# A helical minibinder against a CheY-like protein

The target is a CheY-like chemotaxis protein from Rufibacter, and the sequence used may be just one domain of it.

Target sequence: MTVLSSICLIDDDNIYQYYSKSLILTSGKAEKVLQFFDGQEALEFLTQHQHEAGLLPELILLDLEMPYMDGWQFLDQFSQLQLAKEVTLYIASSSTSMIDQDRAKKYPQVKGYMIKPMRAEQFVEIINSVTNTPEA

The starting binder has 88 residues: SSKKELERAKRNRKYRLEIRKLLNAHMDVPPHKISAKALRKEVRDEMRKTVKKKHWKDLDKVLDDLIMMFMHIMEKKRIRLEAAARGQ

Computed backbone of the complex, before any changes:
Amino acid sequence: MTVLSSICLIDDDNIYQYYSKSLILTSGKAEKVLQFFDGQEALEFLTQHQHEAGLLPELILLDLEMPYMDGWQFLDQFSQLQLAKEVTLYIASSSTSMIDQDRAKKYPQVKGYMIKPMRAEQFVEIINSVTNTPEA
Amino acid sequence: SSKKELERAKRNRKYRLEIRKLLNAHMDVPPHKISAKALRKEVRDEMRKTVKKKHWKDLDKVLDDLIMMFMHIMEKKRIRLEAAARGQ
């Protein structure tokens, strides 16, 4: 049984934030959920703690459409960080646009692109991708 | 085309923002007093006052997703309240 120490949600939508946190905690797959309703605040937290592996999340679910700092702006700056541990990032967006999906493929830090709202089976698949390191 | 998809996405984002405002007005209502069917109808009827009929299919899909998430939140609140009542 695999349990992540923390999963980070970056999304300005309070209904999705509450729903997603409930889904994650009910699954028993994470001990805590870090929530940022503002991309800039999330970036500041990660920057402040980039050398403290115990404070970094193992998985980030990142919304694209946020005010002030959108998900793409967040990704550009996130890619510059030198984090003390591996942090898996998925985009979680309501956009089904092939423009957005193709753009996401240009970011090597992005492991996948999920269409919101997240369902339980999708969450299990994402968690398995974080904990199932490829074997040589 | 990709431009048509982008315009549709922008329109659907506006629907999500407006529906979210309407649902947040119900966040403090006791969970046992909320009917998913009644709430969906109330919000849909309000949104349809300003949304063109040709976009109602997209509106309904966006609404269904938000209602599902909102009712999930309400159900968890209901369970928590019932558990607290039994603990006394």

The site on the target combines a largely hydrophobic patch (I15, Y16, Y18, Y19, L23 and P117), acidic loop residues (D12, D13 and E65), and the stretch from S94 to D100. Initially, binder helix 1 faces the acidic residues and reaches M98, while helix 3 covers the tyrosines and P117.

All structures here are computed, and every statement about binding is a prediction from a modeled interface, not a measurement. Each trial makes substitutions in the incumbent, the best design so far, and is compared with it.

## The contact faces of helices 1 and 3

Trial 1, R13H+F70L, lowers predicted affinity. Binder H13 still touches target E65 but loses the salt bridge that arginine makes, as expected of a shorter, mostly neutral side chain. Binder position 70 only grazes target I15 either way. The lost charge pair is a plausible cause, though the substitutions are not tested separately.

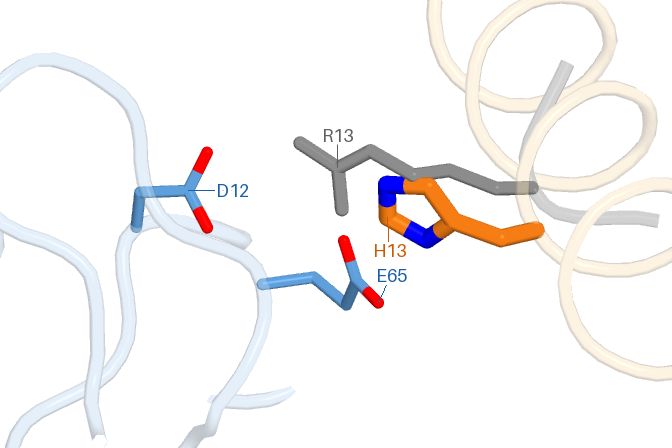
R13H beside target D12 and E65, with the old side chain gray, the new one orange and target residues blue. Each close-up shows one of several predicted models, with close polar atoms joined by dashes; only those that persist from model to model count as bonds in the text.

Trial 2, N24H+M69V, gives a far poorer predicted binder, with no reliable placement on the target. In the incumbent, binder N24 hydrogen-bonds to target N14, and binder M69 nestles against target Y16, Y19 and P117. Short, branched valine probably cannot fill that space, but the histidine may share the blame.

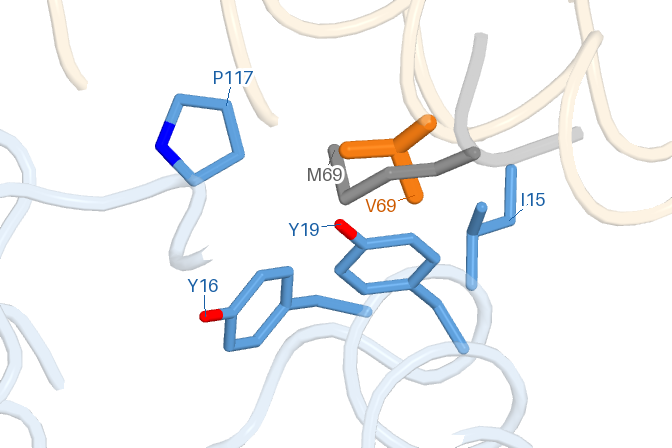
M69V with target I15, Y16, Y19 and P117.

Trial 3, M27W, leaves predicted affinity about the same. Binder M27 only brushes the target, whereas tryptophan lies against target I15 and Y18. However, the binder repositions, losing the salt bridge from its R20 to target D13 and the hydrogen bond from its E5 to the target M98 backbone. Gains and losses seem to cancel, and the starting design remains the incumbent.

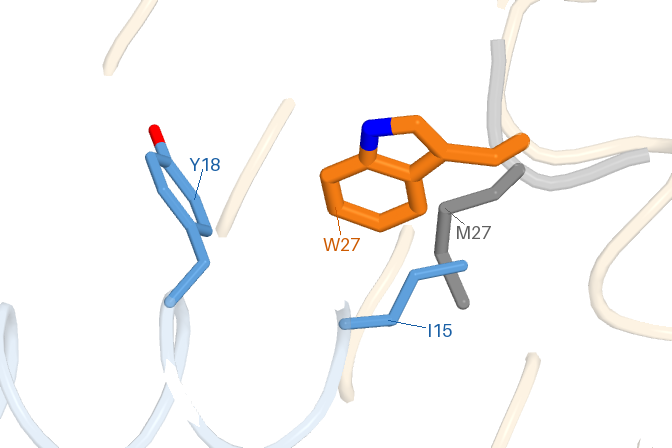
M27W near target I15 and Y18, with the old binder superimposed on the new pose.

Trial 4, A9K+K76E, raises predicted affinity. Where alanine makes no steady contact, binder K9 forms a salt bridge with target D100. Binder E76 turns a glancing contact with target S22 into a hydrogen bond, and binder K77 now meets target Y18. Either substitution could be responsible, and both enter the incumbent.

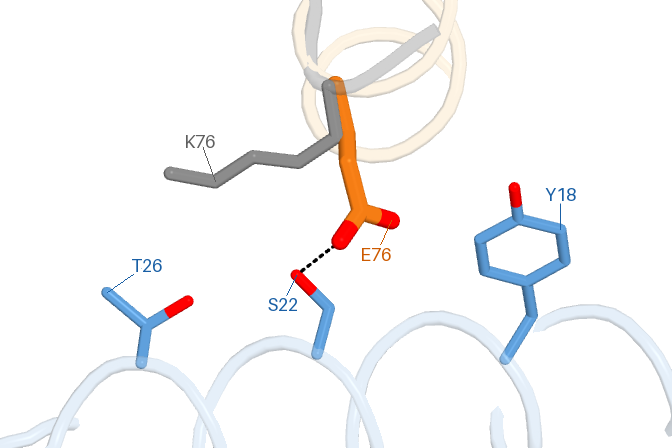
K76E with target Y18, S22 and T26.

## Helix 1 along the target's polar loops

In trial 5, R20Q+D65N, predicted affinity is lower. Binder R20 forms salt bridges with target D12 and D13 and rests against I15. Glutamine hydrogen-bonds to D13 but gives up the rest. Binder position 65 keeps its contact with target P117, so the missing positive charge is the likelier explanation.

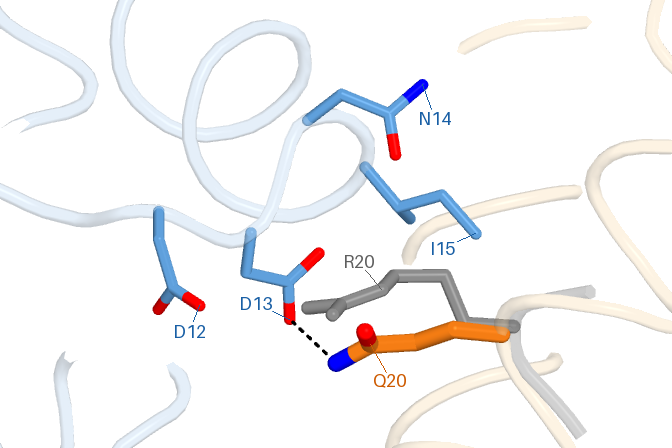
R20Q with target D12, D13, N14 and I15.

Trial 6, E5F+K77M, sharply lowers predicted affinity, and no dependable pose emerges. In the incumbent, binder E5 lies against target S97 and hydrogen-bonds to the M98 backbone, which a phenylalanine side chain cannot do. Binder K77, a neighbor of target Y18, also changes, so the cause is unresolved.

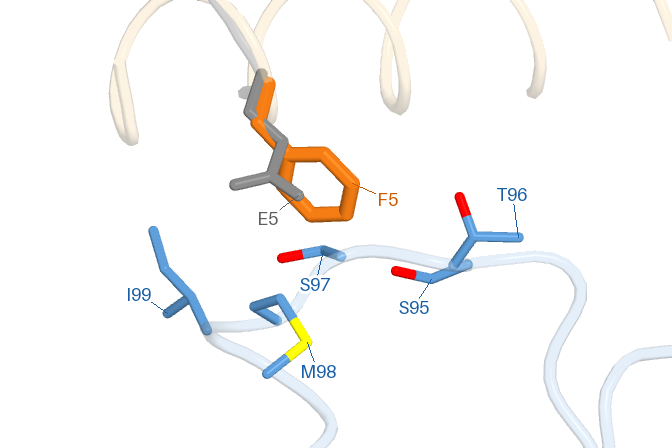
E5F, overlaid on the earlier design's pose, beside target residues S95 to I99.

Trial 7, K9S+L23N, yields a much poorer predicted binder. Serine loses the salt bridge to target D100, and asparagine loses leucine's hydrophobic contact with target I15. The binder settles differently, bringing its R20 near target D63 but also near the like-charged K116. Removing two contacts together may leave helix 1 poorly anchored.

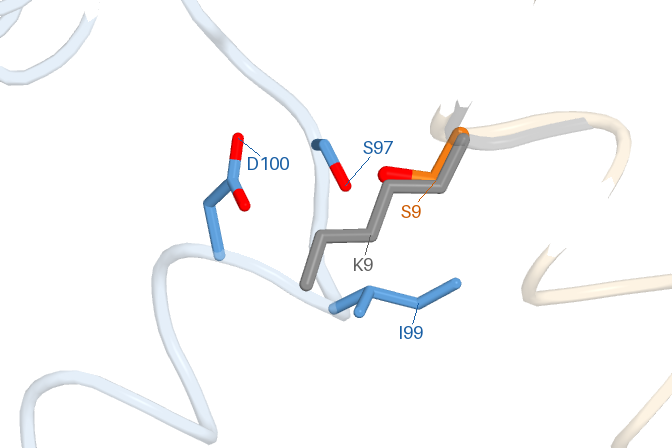
K9S near target S97, I99 and D100, with the old binder superimposed on the new pose.

With R20F in trial 8, predicted affinity is far lower. The model cannot place this variant with confidence, and the single substitution isolates binder position 20. Phenylalanine is large and hydrophobic but offers nothing to the carboxylates of target D12 and D13, suggesting that bulk cannot replace charge here.

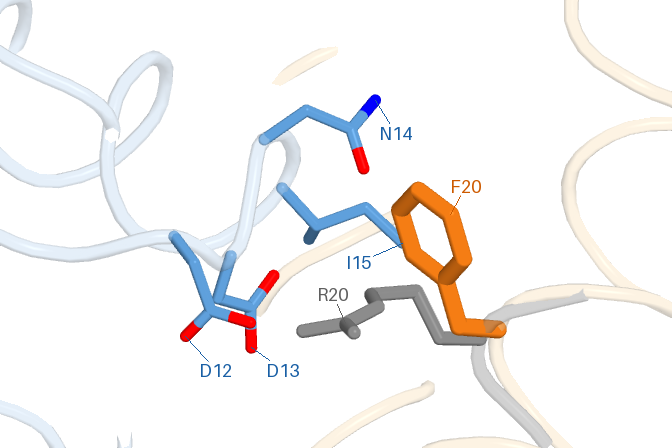
R20F, overlaid on the earlier design's pose, with target D12, D13, N14 and I15.

Trial 9, E5Y+K77H, is a far poorer predicted binder, again without a trustworthy pose. Tyrosine can hydrogen-bond, yet its ring may fit badly where binder E5 meets target S97 and M98. As in trial 6, binder K77 changes too, so this remains an inference.

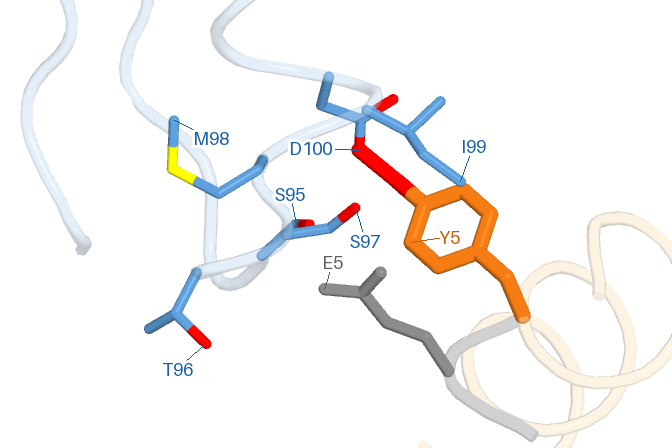
E5Y beside target residues S95 to D100.

Trial 10, R20E+D65N, makes predicted affinity much lower. Binder E20 puts a negative charge beside target D13, while binder N65 still touches target P117. Binder R13 and R16 now pair with target D12, and binder E5 loses its contacts. The drop exceeds that in trial 5, which shares D65N, suggesting that reversing this charge costs more than removing it.

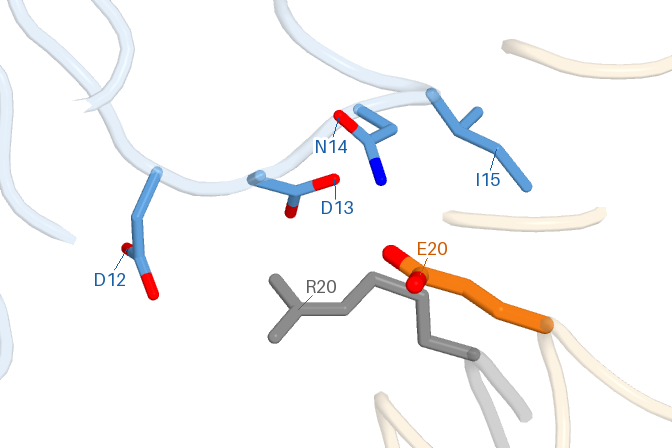
R20E with target D12, D13, N14 and I15.

Trial 11, E5D+R13K, produces a poorer predicted binder. Both charges are preserved, and binder K13 still contacts target E65. Aspartate, one methylene shorter than glutamate, no longer holds target S97 or M98. Reach may therefore matter at binder position 5, although lysine could contribute to the loss.

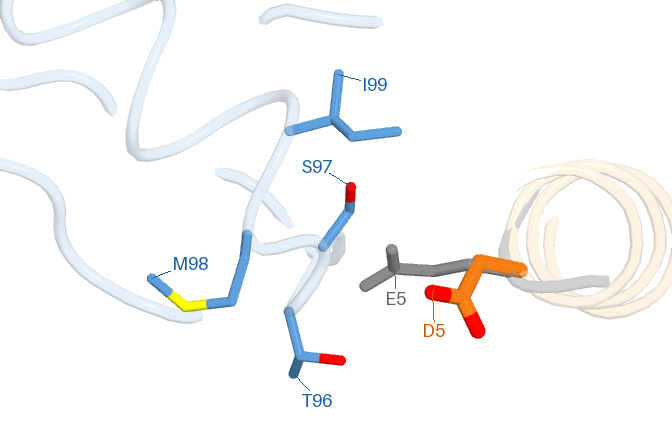
E5D with target T96, S97, M98 and I99.

## Helix 3 and its surroundings

For H72V in trial 12, predicted affinity is much lower. Binder H72 leans on target Y19 and hydrogen-bonds to S22, whereas the valine variant has no convincing pose. Valine has neither a ring nor a polar group, so it probably fails at both jobs.

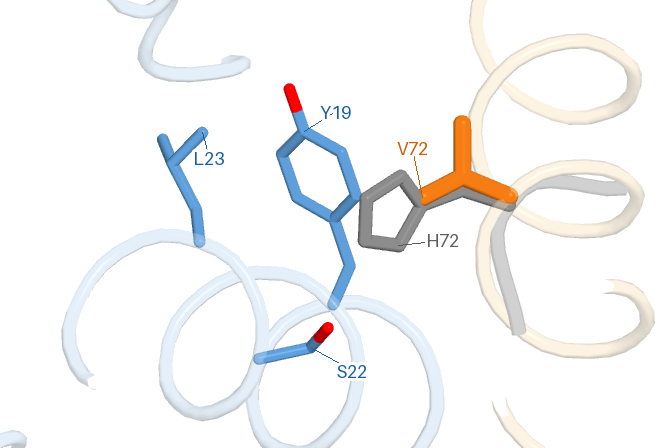
H72V, overlaid on the earlier design's pose, with target Y19, S22 and L23.

Trial 13, T50G+I79K, gives a better predicted binder. Neither binder position 50 in helix 2 nor position 79 in helix 3 steadily touches the target, before or after, and binder E76 even loses its hydrogen bond to target S22. The contacts do not explain this gain. Both substitutions are carried forward.

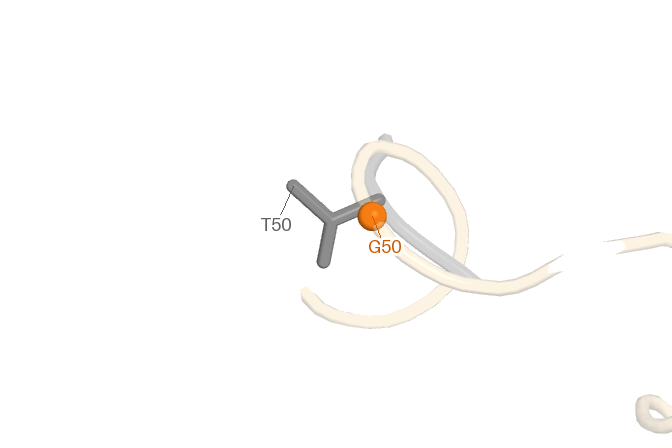
T50G, with no target residue close enough to draw.

In trial 14, R20H+M68I, predicted affinity falls steeply. Binder H20 touches target I15 but loses both salt bridges to D12 and D13. Binder I68 only skims target Y19 and R119, whereas methionine sits against Y19 and P117. The binder moves, and its R13 and R16 take over the aspartates, apparently without making up for the losses on both helices.

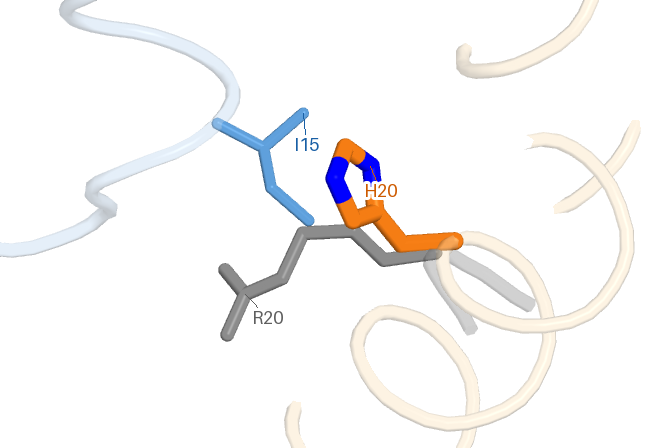
R20H near target I15, with the old binder superimposed on the new pose.

Trial 15, L66Y, makes predicted affinity far higher. Binder L66 hardly reaches target D13 and I15, but tyrosine presses against both and hydrogen-bonds to D13. Its ring and hydroxyl seem well suited to this boundary between hydrophobic and acidic surface. Binder M69, H72 and I73 also gain contacts with target I15, L23 and Y19, respectively, while binder K77 leaves target Y18. This variant becomes the incumbent.

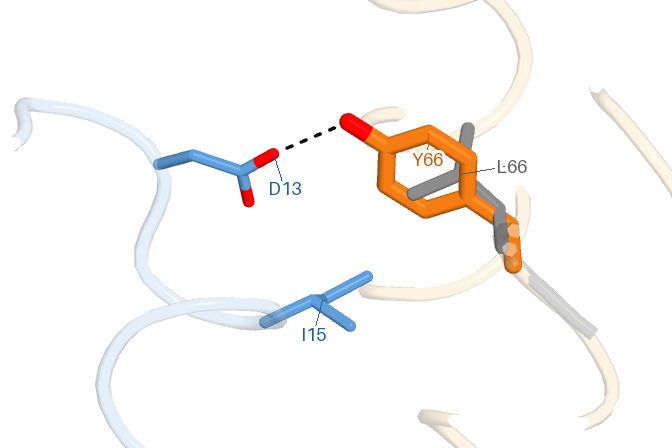
L66Y with target D13 and I15.

## Around the hydrophobic patch

Trial 16, K9Q, leaves predicted affinity essentially unchanged. Binder Q9 trades the salt bridge with target D100 for a hydrogen bond to T96, and binder E5 loses its contacts with target S97 and M98. Neither set of lost contacts appears essential in this background. The incumbent keeps K9.

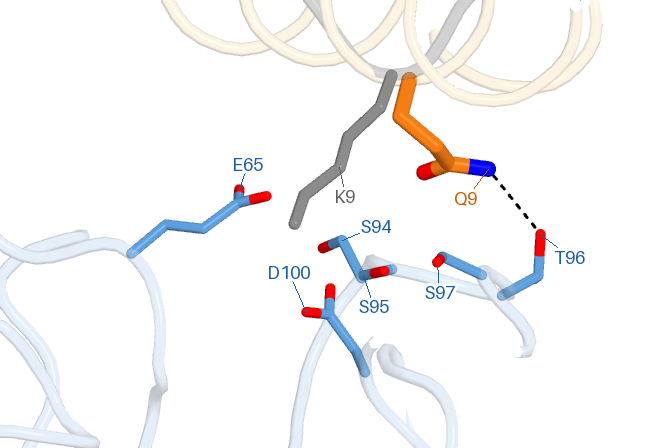
K9Q with nearby target residues, including T96, S97 and D100.

Trial 17, R20E+M68I, is a much poorer predicted binder. Binder E20 hydrogen-bonds to the target N14 backbone but again sits beside negatively charged D13. Binder I68 has no steady contact, giving up target Y19 and P117. Repulsion and lost packing may both contribute, even with binder Y66 present.

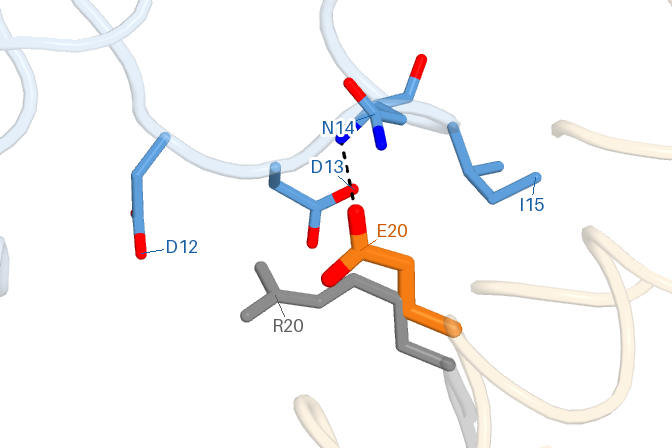
R20E with target D12, D13, N14 and I15.

Trial 18, D65N+E76F, is about as good a predicted binder as the incumbent. Binder N65 retains the contact with target P117, and F76 lies against target Y18 and S22, where glutamate only brushes S22. The added contact brings no net gain, so neither substitution is kept. Unless the two offset each other, D65N is mild, which further implicates binder position 20 in trials 5 and 10.

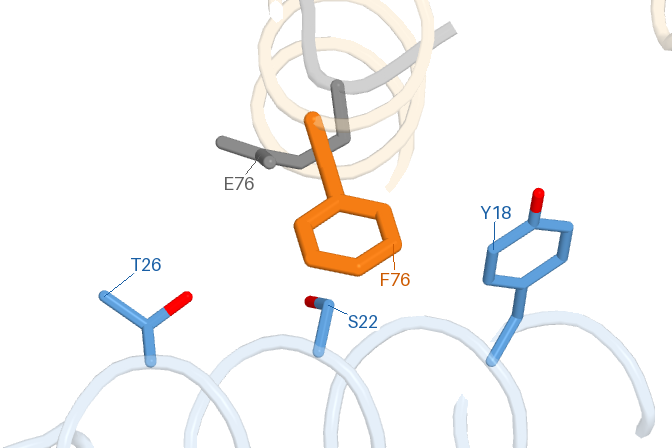
E76F with target Y18, S22 and T26.

## What this target wants from a binder

The best design is that of trial 15, carrying A9K+T50G+L66Y+K76E+I79K, and it is a far better predicted binder than the start.

Final sequence: SSKKELERKKRNRKYRLEIRKLLNAHMDVPPHKISAKALRKEVRDEMRKGVKKKHWKDLDKVLDDYIMMFMHIMEEKRKRLEAAARGQ

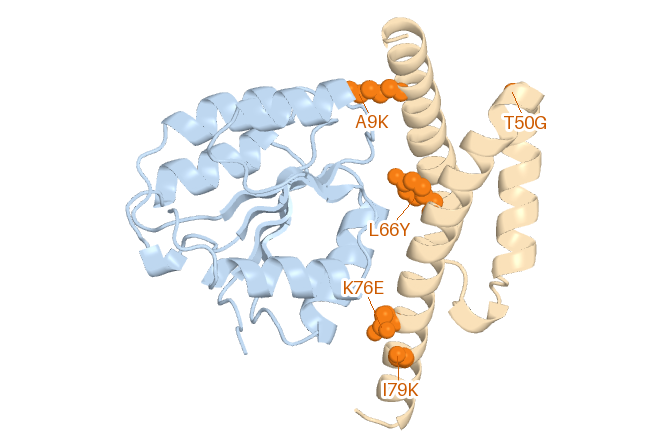
The final complex, with the target pale blue, the binder pale orange and side chains that differ from the start as orange spheres.

The predictions favor positive charge facing the target's acidic loops, above all binder R20 against target D12 and D13, with binder R13 and R16 beside target E65. They favor tyrosine at binder position 66, spanning target D13 and I15, and histidine at 72, meeting target Y19 and S22. Binder L23, M68, M69 and I73 supply hydrophobic cover for the patch around target I15, Y19 and P117, although their individual contributions are not isolated.

The edges appear more tolerant. Binder position 9 accepts lysine or glutamine, and aromatic residues at 27 or 76 add contact without a net predicted gain. Glutamate remains the safest choice at position 5, though its replacements are only tested in pairs. The predictions argue against neutral or acidic residues at binder position 20 and valine at 72, and, less certainly, against β-branched replacements for the methionines at 68 and 69.